The target is UPF0235 protein EDD75_2105 from Thermoanaerobacteraceae.

Target sequence: MAAPSDLANLFQADGDGVRFRVRVTPRAAKNAICGVVDTVLRVRIAAPPVEGRANEALLRYLSEVFRVPVRRLTILYGEGGREKTIRIAGLRPEEALEAVARVLPAKS

Starting minibinder sequence: HHESDDAALRQMRREYRRERRRGAGDAQELFEAFVAQLMALRNEGPGSPALRRAERRFRRIIRRAQ

Predicted complex (target, then binder):
Amino acid sequence: MAAPSDLANLFQADGDGVRFRVRVTPRAAKNAICGVVDTVLRVRIAAPPVEGRANEALLRYLSEVFRVPVRRLTILYGEGGREKTIRIAGLRPEEALEAVARVLPAKS
Amino acid sequence: HHESDDAALRQMRREYRRERRRGAGDAQELFEAFVAQLMALRNEGPGSPALRRAERRFRRIIRRAQ
């Protein structure tokens, strides 16, 4: 569930890596990327929104999706909010898009 | 996710990177064409009309740059 133009503008090159916006829904049944809306990655996280637990779970999940060590991921902005800006070191935009495409829900 | 889809994706990525390094056409336009190929492959599969249309768009950008 993502328009091609939203996908093409989701990831911005940032030095050797990329940065992107994510909106997190905590307390989910499982970790999942749900789609891209208005150039924001929609992510559900199976963790309570308590004392950084959701942030920790988010970064671990994204590490799995993008196939990079968790230490390469940084929350640049929005640590306390549902909408965050994430940076991934050492990843190209096309690689990041490929990763998201692998896990996006199937088109109905 | 099928293994043939993985091979097609790797080929598409290699071609995109080659043309990007070569400076073929407008960078944003080329990236958008790559994304269209990716989504067509994912949604419709290899050999689909959607993927062939996306591939033609990508090649048109490259040809205009020559």

All structures and binding outcomes here are computed predictions, not measurements.

Q: What does N43K do in the binder's second helix?

A: It ranks worse. N43 only grazes the target's K107, and with lysine the model cannot place the binder reliably. Repulsion between the lysines is a possible cause. The starting design remains the current lead.

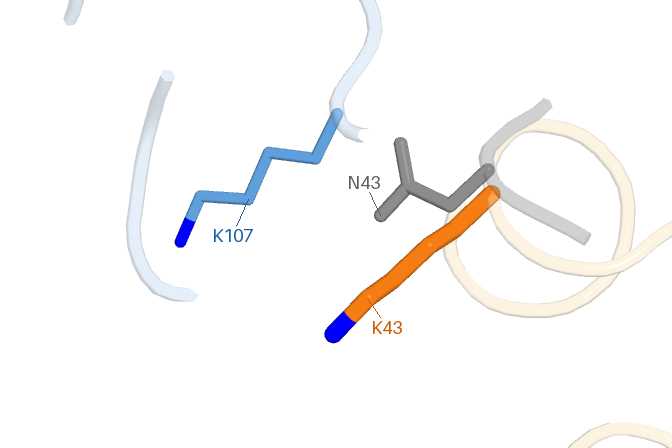
N43K near target K107, with the old side chain gray, the new one orange and target residues blue. The close-ups each come from a single predicted structure, whose polar contacts are dashed; the text follows the consensus of the predictions, so the two can differ.

Q: How does Y16K+R17Y fare in the first helix?

A: It is predicted to be severely damaging. In the current lead, Y16 rests against the target's E94, while R17 forms salt bridges with E94 and E95, near the target's like-charged R92. The candidate has no dependable pose, and either mutation could be responsible.

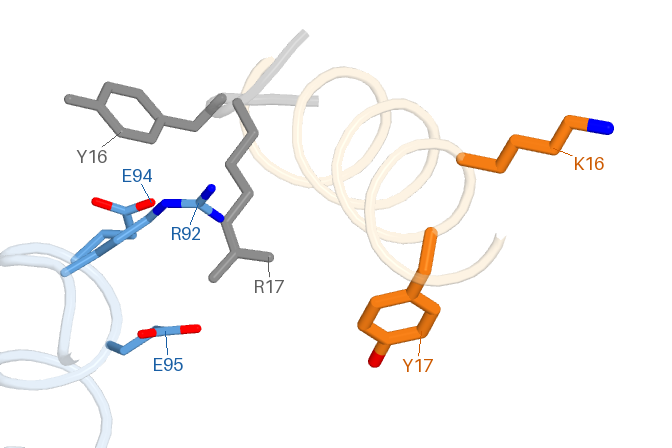
Y16K+R17Y overlaid on the earlier pose, with target R92, E94 and E95.

Q: What about E32S, in the second helix?

A: It is predicted to be tolerated, with no gain to carry forward. Glutamate and serine both just brush the target's A8, so this charge seems to matter little.

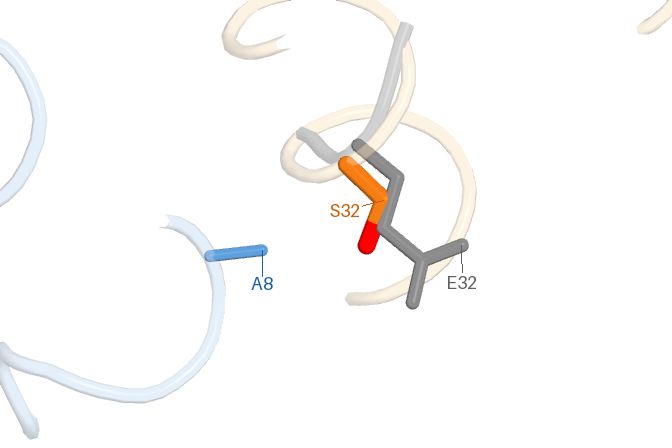
E32S beside target A8.

Q: What happens with Y16K alone?

A: Predicted affinity is far lower. Y16 lies against the target's E94, and without it no convincing complex emerges. Lysine might seem a natural partner for glutamate, but the ring's broad surface is probably worth more here. This mutation is enough to account for the earlier pair's result.

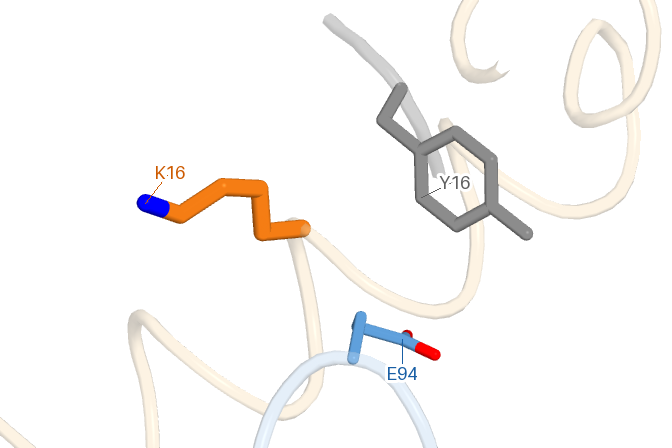
Y16K overlaid on the earlier pose, with target E94.

Q: How does the second helix respond to F31Q?

A: The candidate ranks about level, and the current lead stays. F31 contacts the target's A8, P93, E94 and L97. Glutamine keeps L97 and hydrogen-bonds to the backbone of A8, perhaps offsetting the lost ring. Meanwhile, binder M39 reaches target L104, and binder R42 stops packing against A101 and L104.

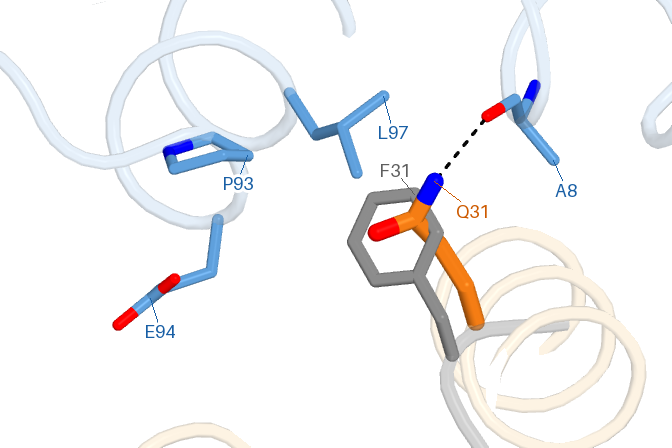
F31Q among target A8, P93, E94 and L97.

Q: What comes of F31M+L38W, both in the second helix?

A: The pair underperforms in silico. In the current lead, F31 and L38 share the target's L97, and L38 also meets A101. The candidate's placement is uncertain. Tryptophan may be too bulky against that target helix, though this comparison cannot separate the mutations.

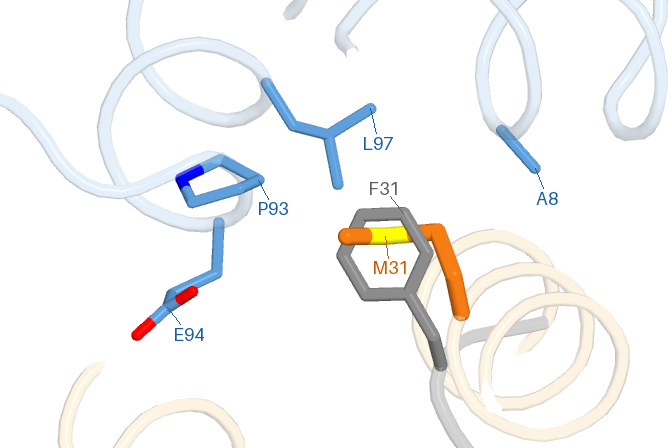
F31M with target A8, P93, E94 and L97.

Q: And Q28R+R42E, toward opposite ends of that helix?

A: This candidate is less likely to bind, by the model, and has no reliable pose. Q28 hardly reaches the target's A8 and N9, whereas R42 hydrogen-bonds to the backbone of target A101, L104 and P105. Glutamate cannot donate those bonds, making R42E the likelier, though unproven, cause.

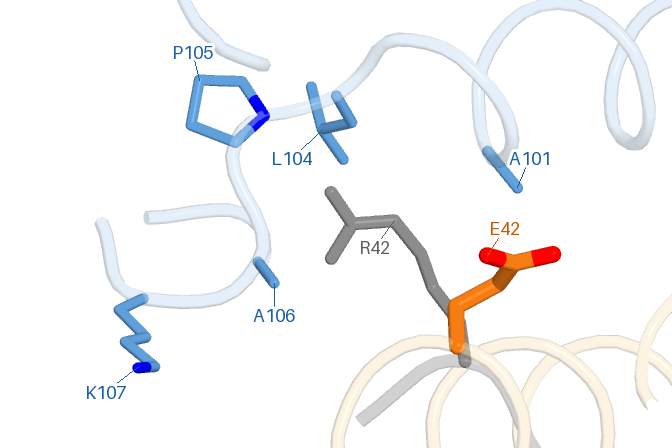
R42E with target A101, L104, P105, A106 and K107.

Q: What does F31M do by itself?

A: It ranks far better and becomes the current lead. Methionine keeps the target's A8 and L97 but gives up P93 and E94, and binder F34 loses target E98. Those losses do not explain the gain; a flexible, nonpolar chain may simply fit more comfortably than a rigid ring. The result also implicates L38W in the earlier pair.

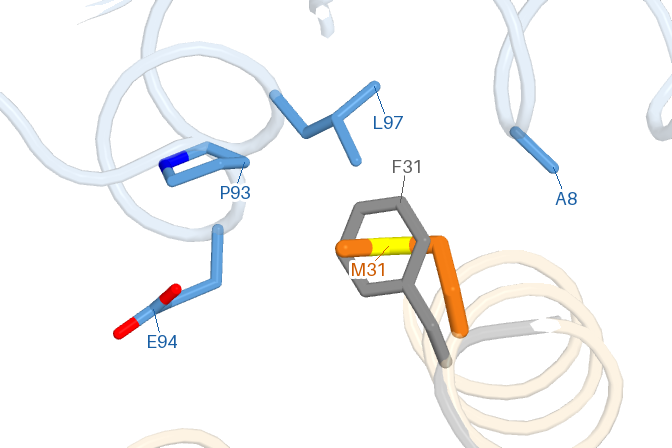
F31M beside target A8, P93, E94 and L97.

Q: How does M39Y play out in the second helix?

A: Predicted affinity is lower, so M39 stays. Methionine touches the target's L7; tyrosine adds M1, A2, P4 and A101, with a hydrogen bond to the backbone of A2. Yet binder R13, R17 and R42 lose packing against target E98, E95 and A101, respectively. The ring may be gaining local contact at the expense of the overall fit.

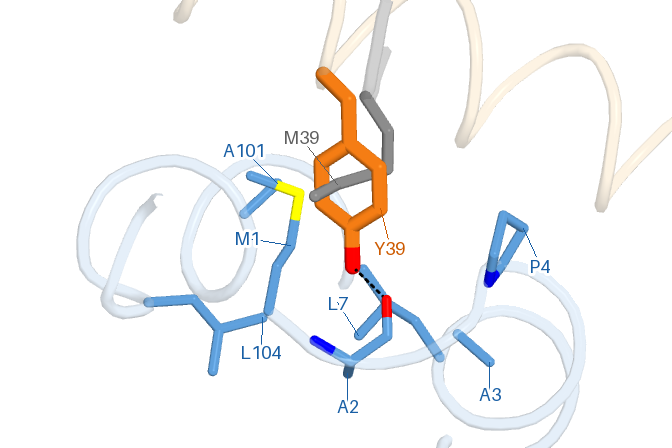
M39Y with target M1, A2, A3, P4, L7, A101 and L104.

Q: What follows from L9Q+M31I, with a mutation in each helix?

A: The combination is predicted to be tolerated, leaving the current lead unchanged. Glutamine meets the target's E98 as leucine does, while isoleucine keeps L97 but loses A8. Binder F34 picks up target L97, and binder R17 loses its salt bridge to E95. The mutations could each be neutral or could cancel out.

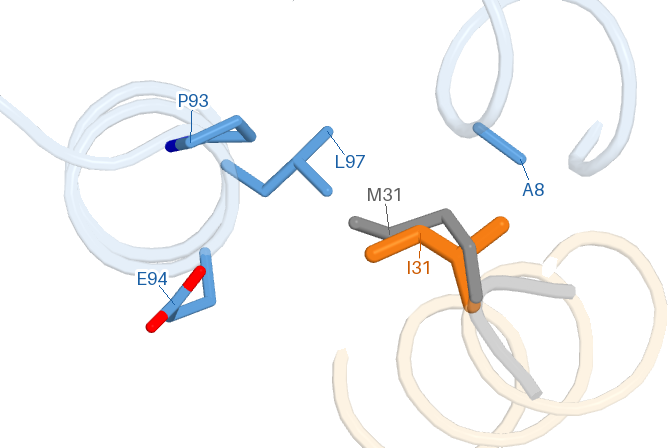
M31I with target A8, P93, E94 and L97.

Q: What is the effect of Y16P in the first helix?

A: It ranks far worse. The tyrosine that covers the target's E94 is gone, and the model finds no trustworthy arrangement. Proline may also distort the helix, but the similar result with lysine suggests that losing the tyrosine is the shared problem.

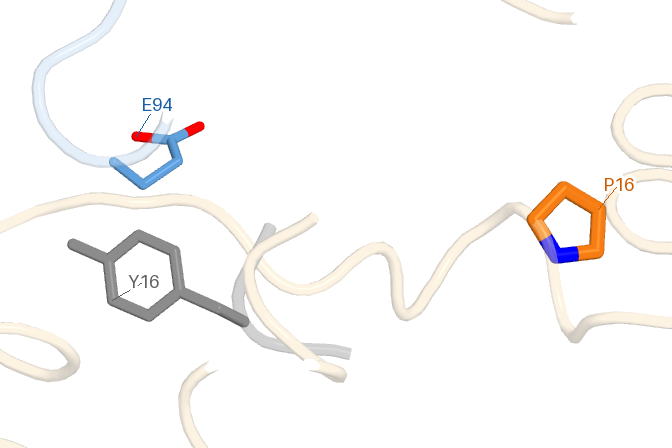
Y16P overlaid on the earlier pose, with target E94.

Q: What about Q28E, in the second helix?

A: Predicted affinity is essentially unchanged, and the mutation is not kept. In the current lead, Q28 hydrogen-bonds to the target's N9, which glutamate only skims. That bond appears dispensable.

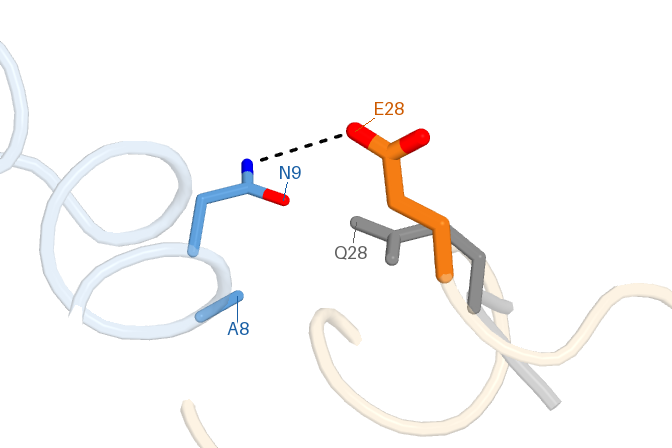
Q28E near target A8 and N9.

Q: Where does L38F leave the design?

A: It underperforms in silico by a wide margin. L38 nestles against the target's L97, E98 and A101, while the phenylalanine candidate has no settled pose. As with tryptophan, an aromatic ring probably crowds this site.

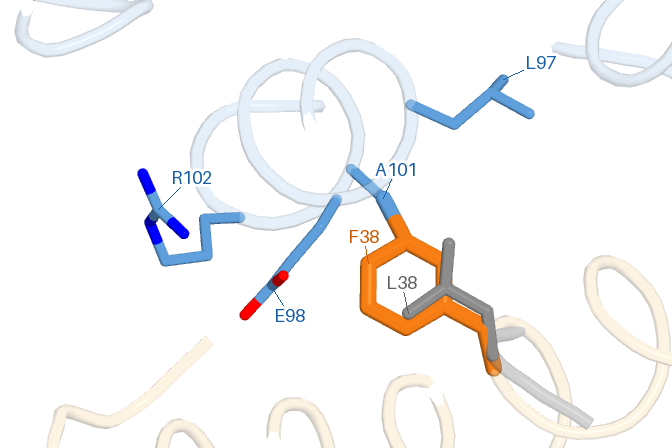
L38F with target L97, E98, A101 and R102.

Q: How does the first helix take L9A?

A: The mutation is predicted to be advantageous and joins the current lead. Alanine still touches the target's E98, and the backbone of binder R10 now hydrogen-bonds to that glutamate. Binder R13 gains target E95, although L38 and R42 lose some packing. A smaller side chain plausibly lets the helix approach more closely.

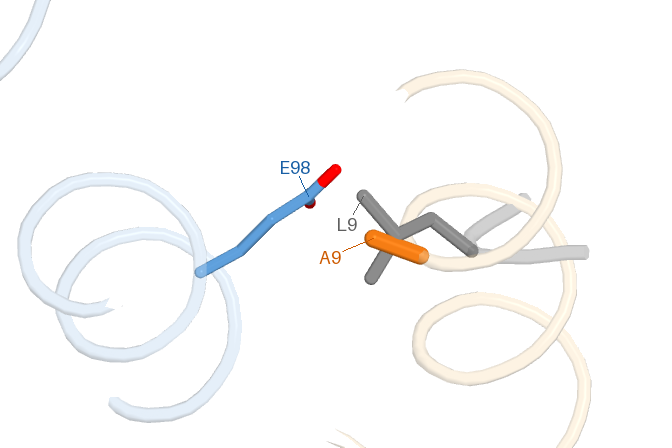
L9A beside target E98.

Q: And what does L38V do?

A: The candidate is far less likely to bind, by the model. Leucine lies against the target's L97 and A101, but the shorter valine loses L97 and scarcely reaches A101. Binder R10's bond to target E98 also disappears. With larger and smaller replacements both faring poorly, this site seems to need leucine's size and shape.

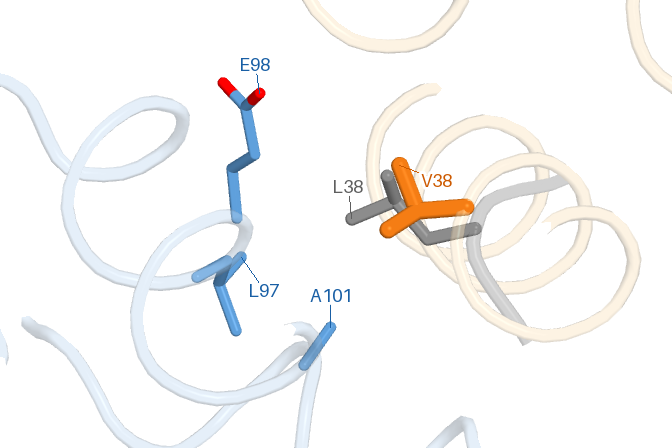
L38V with target L97, E98 and A101.

Q: What results from D5F+V35A, with a mutation in each helix?

A: It outperforms the current lead in silico and replaces it. D5 has no lasting target contact, whereas phenylalanine settles against the target's A101 and R102. V35 touches target P4, L7, A8 and L97; alanine retains only P4. Binder D6 gains a salt bridge to target R102, A36 reaches P4, and N43 hydrogen-bonds to the backbone of K107, while R10 loses its bond to E98. The ring may add useful surface and the alanine may allow a closer approach, but neither is tested alone.

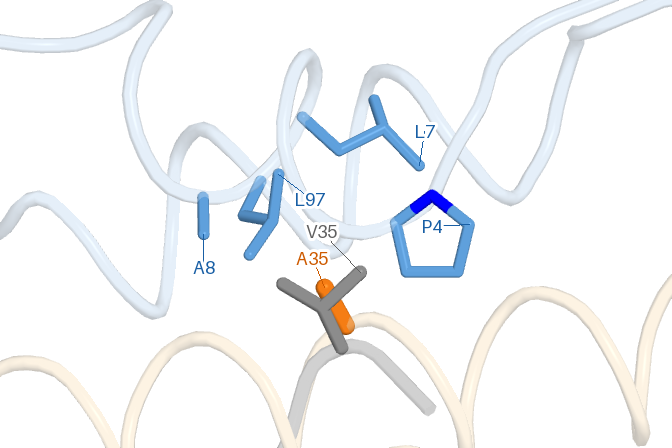
V35A with target P4, L7, A8 and L97.

The best design overall carries D5F+L9A+F31M+V35A and ranks far better than the start, with a confidently predicted interface.

Final sequence: HHESFDAAARQMRREYRRERRRGAGDAQELMEAFAAQLMALRNEGPGSPALRRAERRFRRIIRRAQ

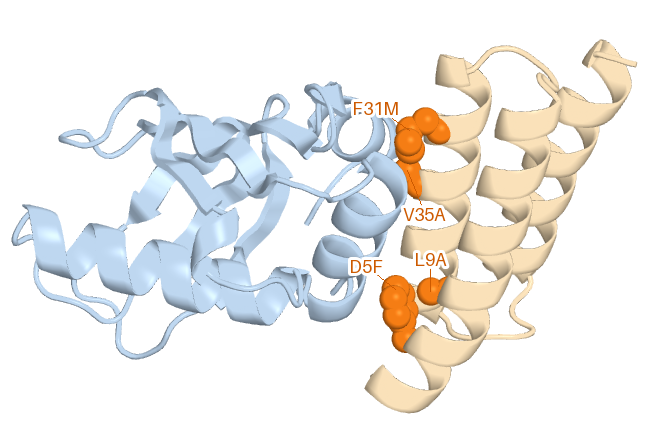
The final complex, with the target pale blue, the binder pale orange and side chains that differ from the start as orange spheres.

So what does this target want? The predictions favor well-sized nonpolar side chains on the binder's second helix, facing the target's helical L7, A8, L97 and A101. That means leucine at 38, methionine over the original phenylalanine at 31, and methionine over tyrosine at 39. On the first helix, they favor Y16 against target E94 and a small residue at 9 against E98. F5 and A35 are supported only as a pair.

Polar contacts complete the modelled interface. Binder R13 and R17 form salt bridges with target E98 and E94, binder D6 pairs with target R67 and R102, and binder R42 and N43 hydrogen-bond to backbone near the target's C-terminus. Their individual contributions are mostly untested, while binder positions 28 and 32 accept some change.

The predictions argue against aromatic rings or valine at 38, lysine or proline at 16, lysine at 43 and, less certainly, a charge reversal at 42. Overall, they favor side chains that fit the space over those that merely touch more of the target.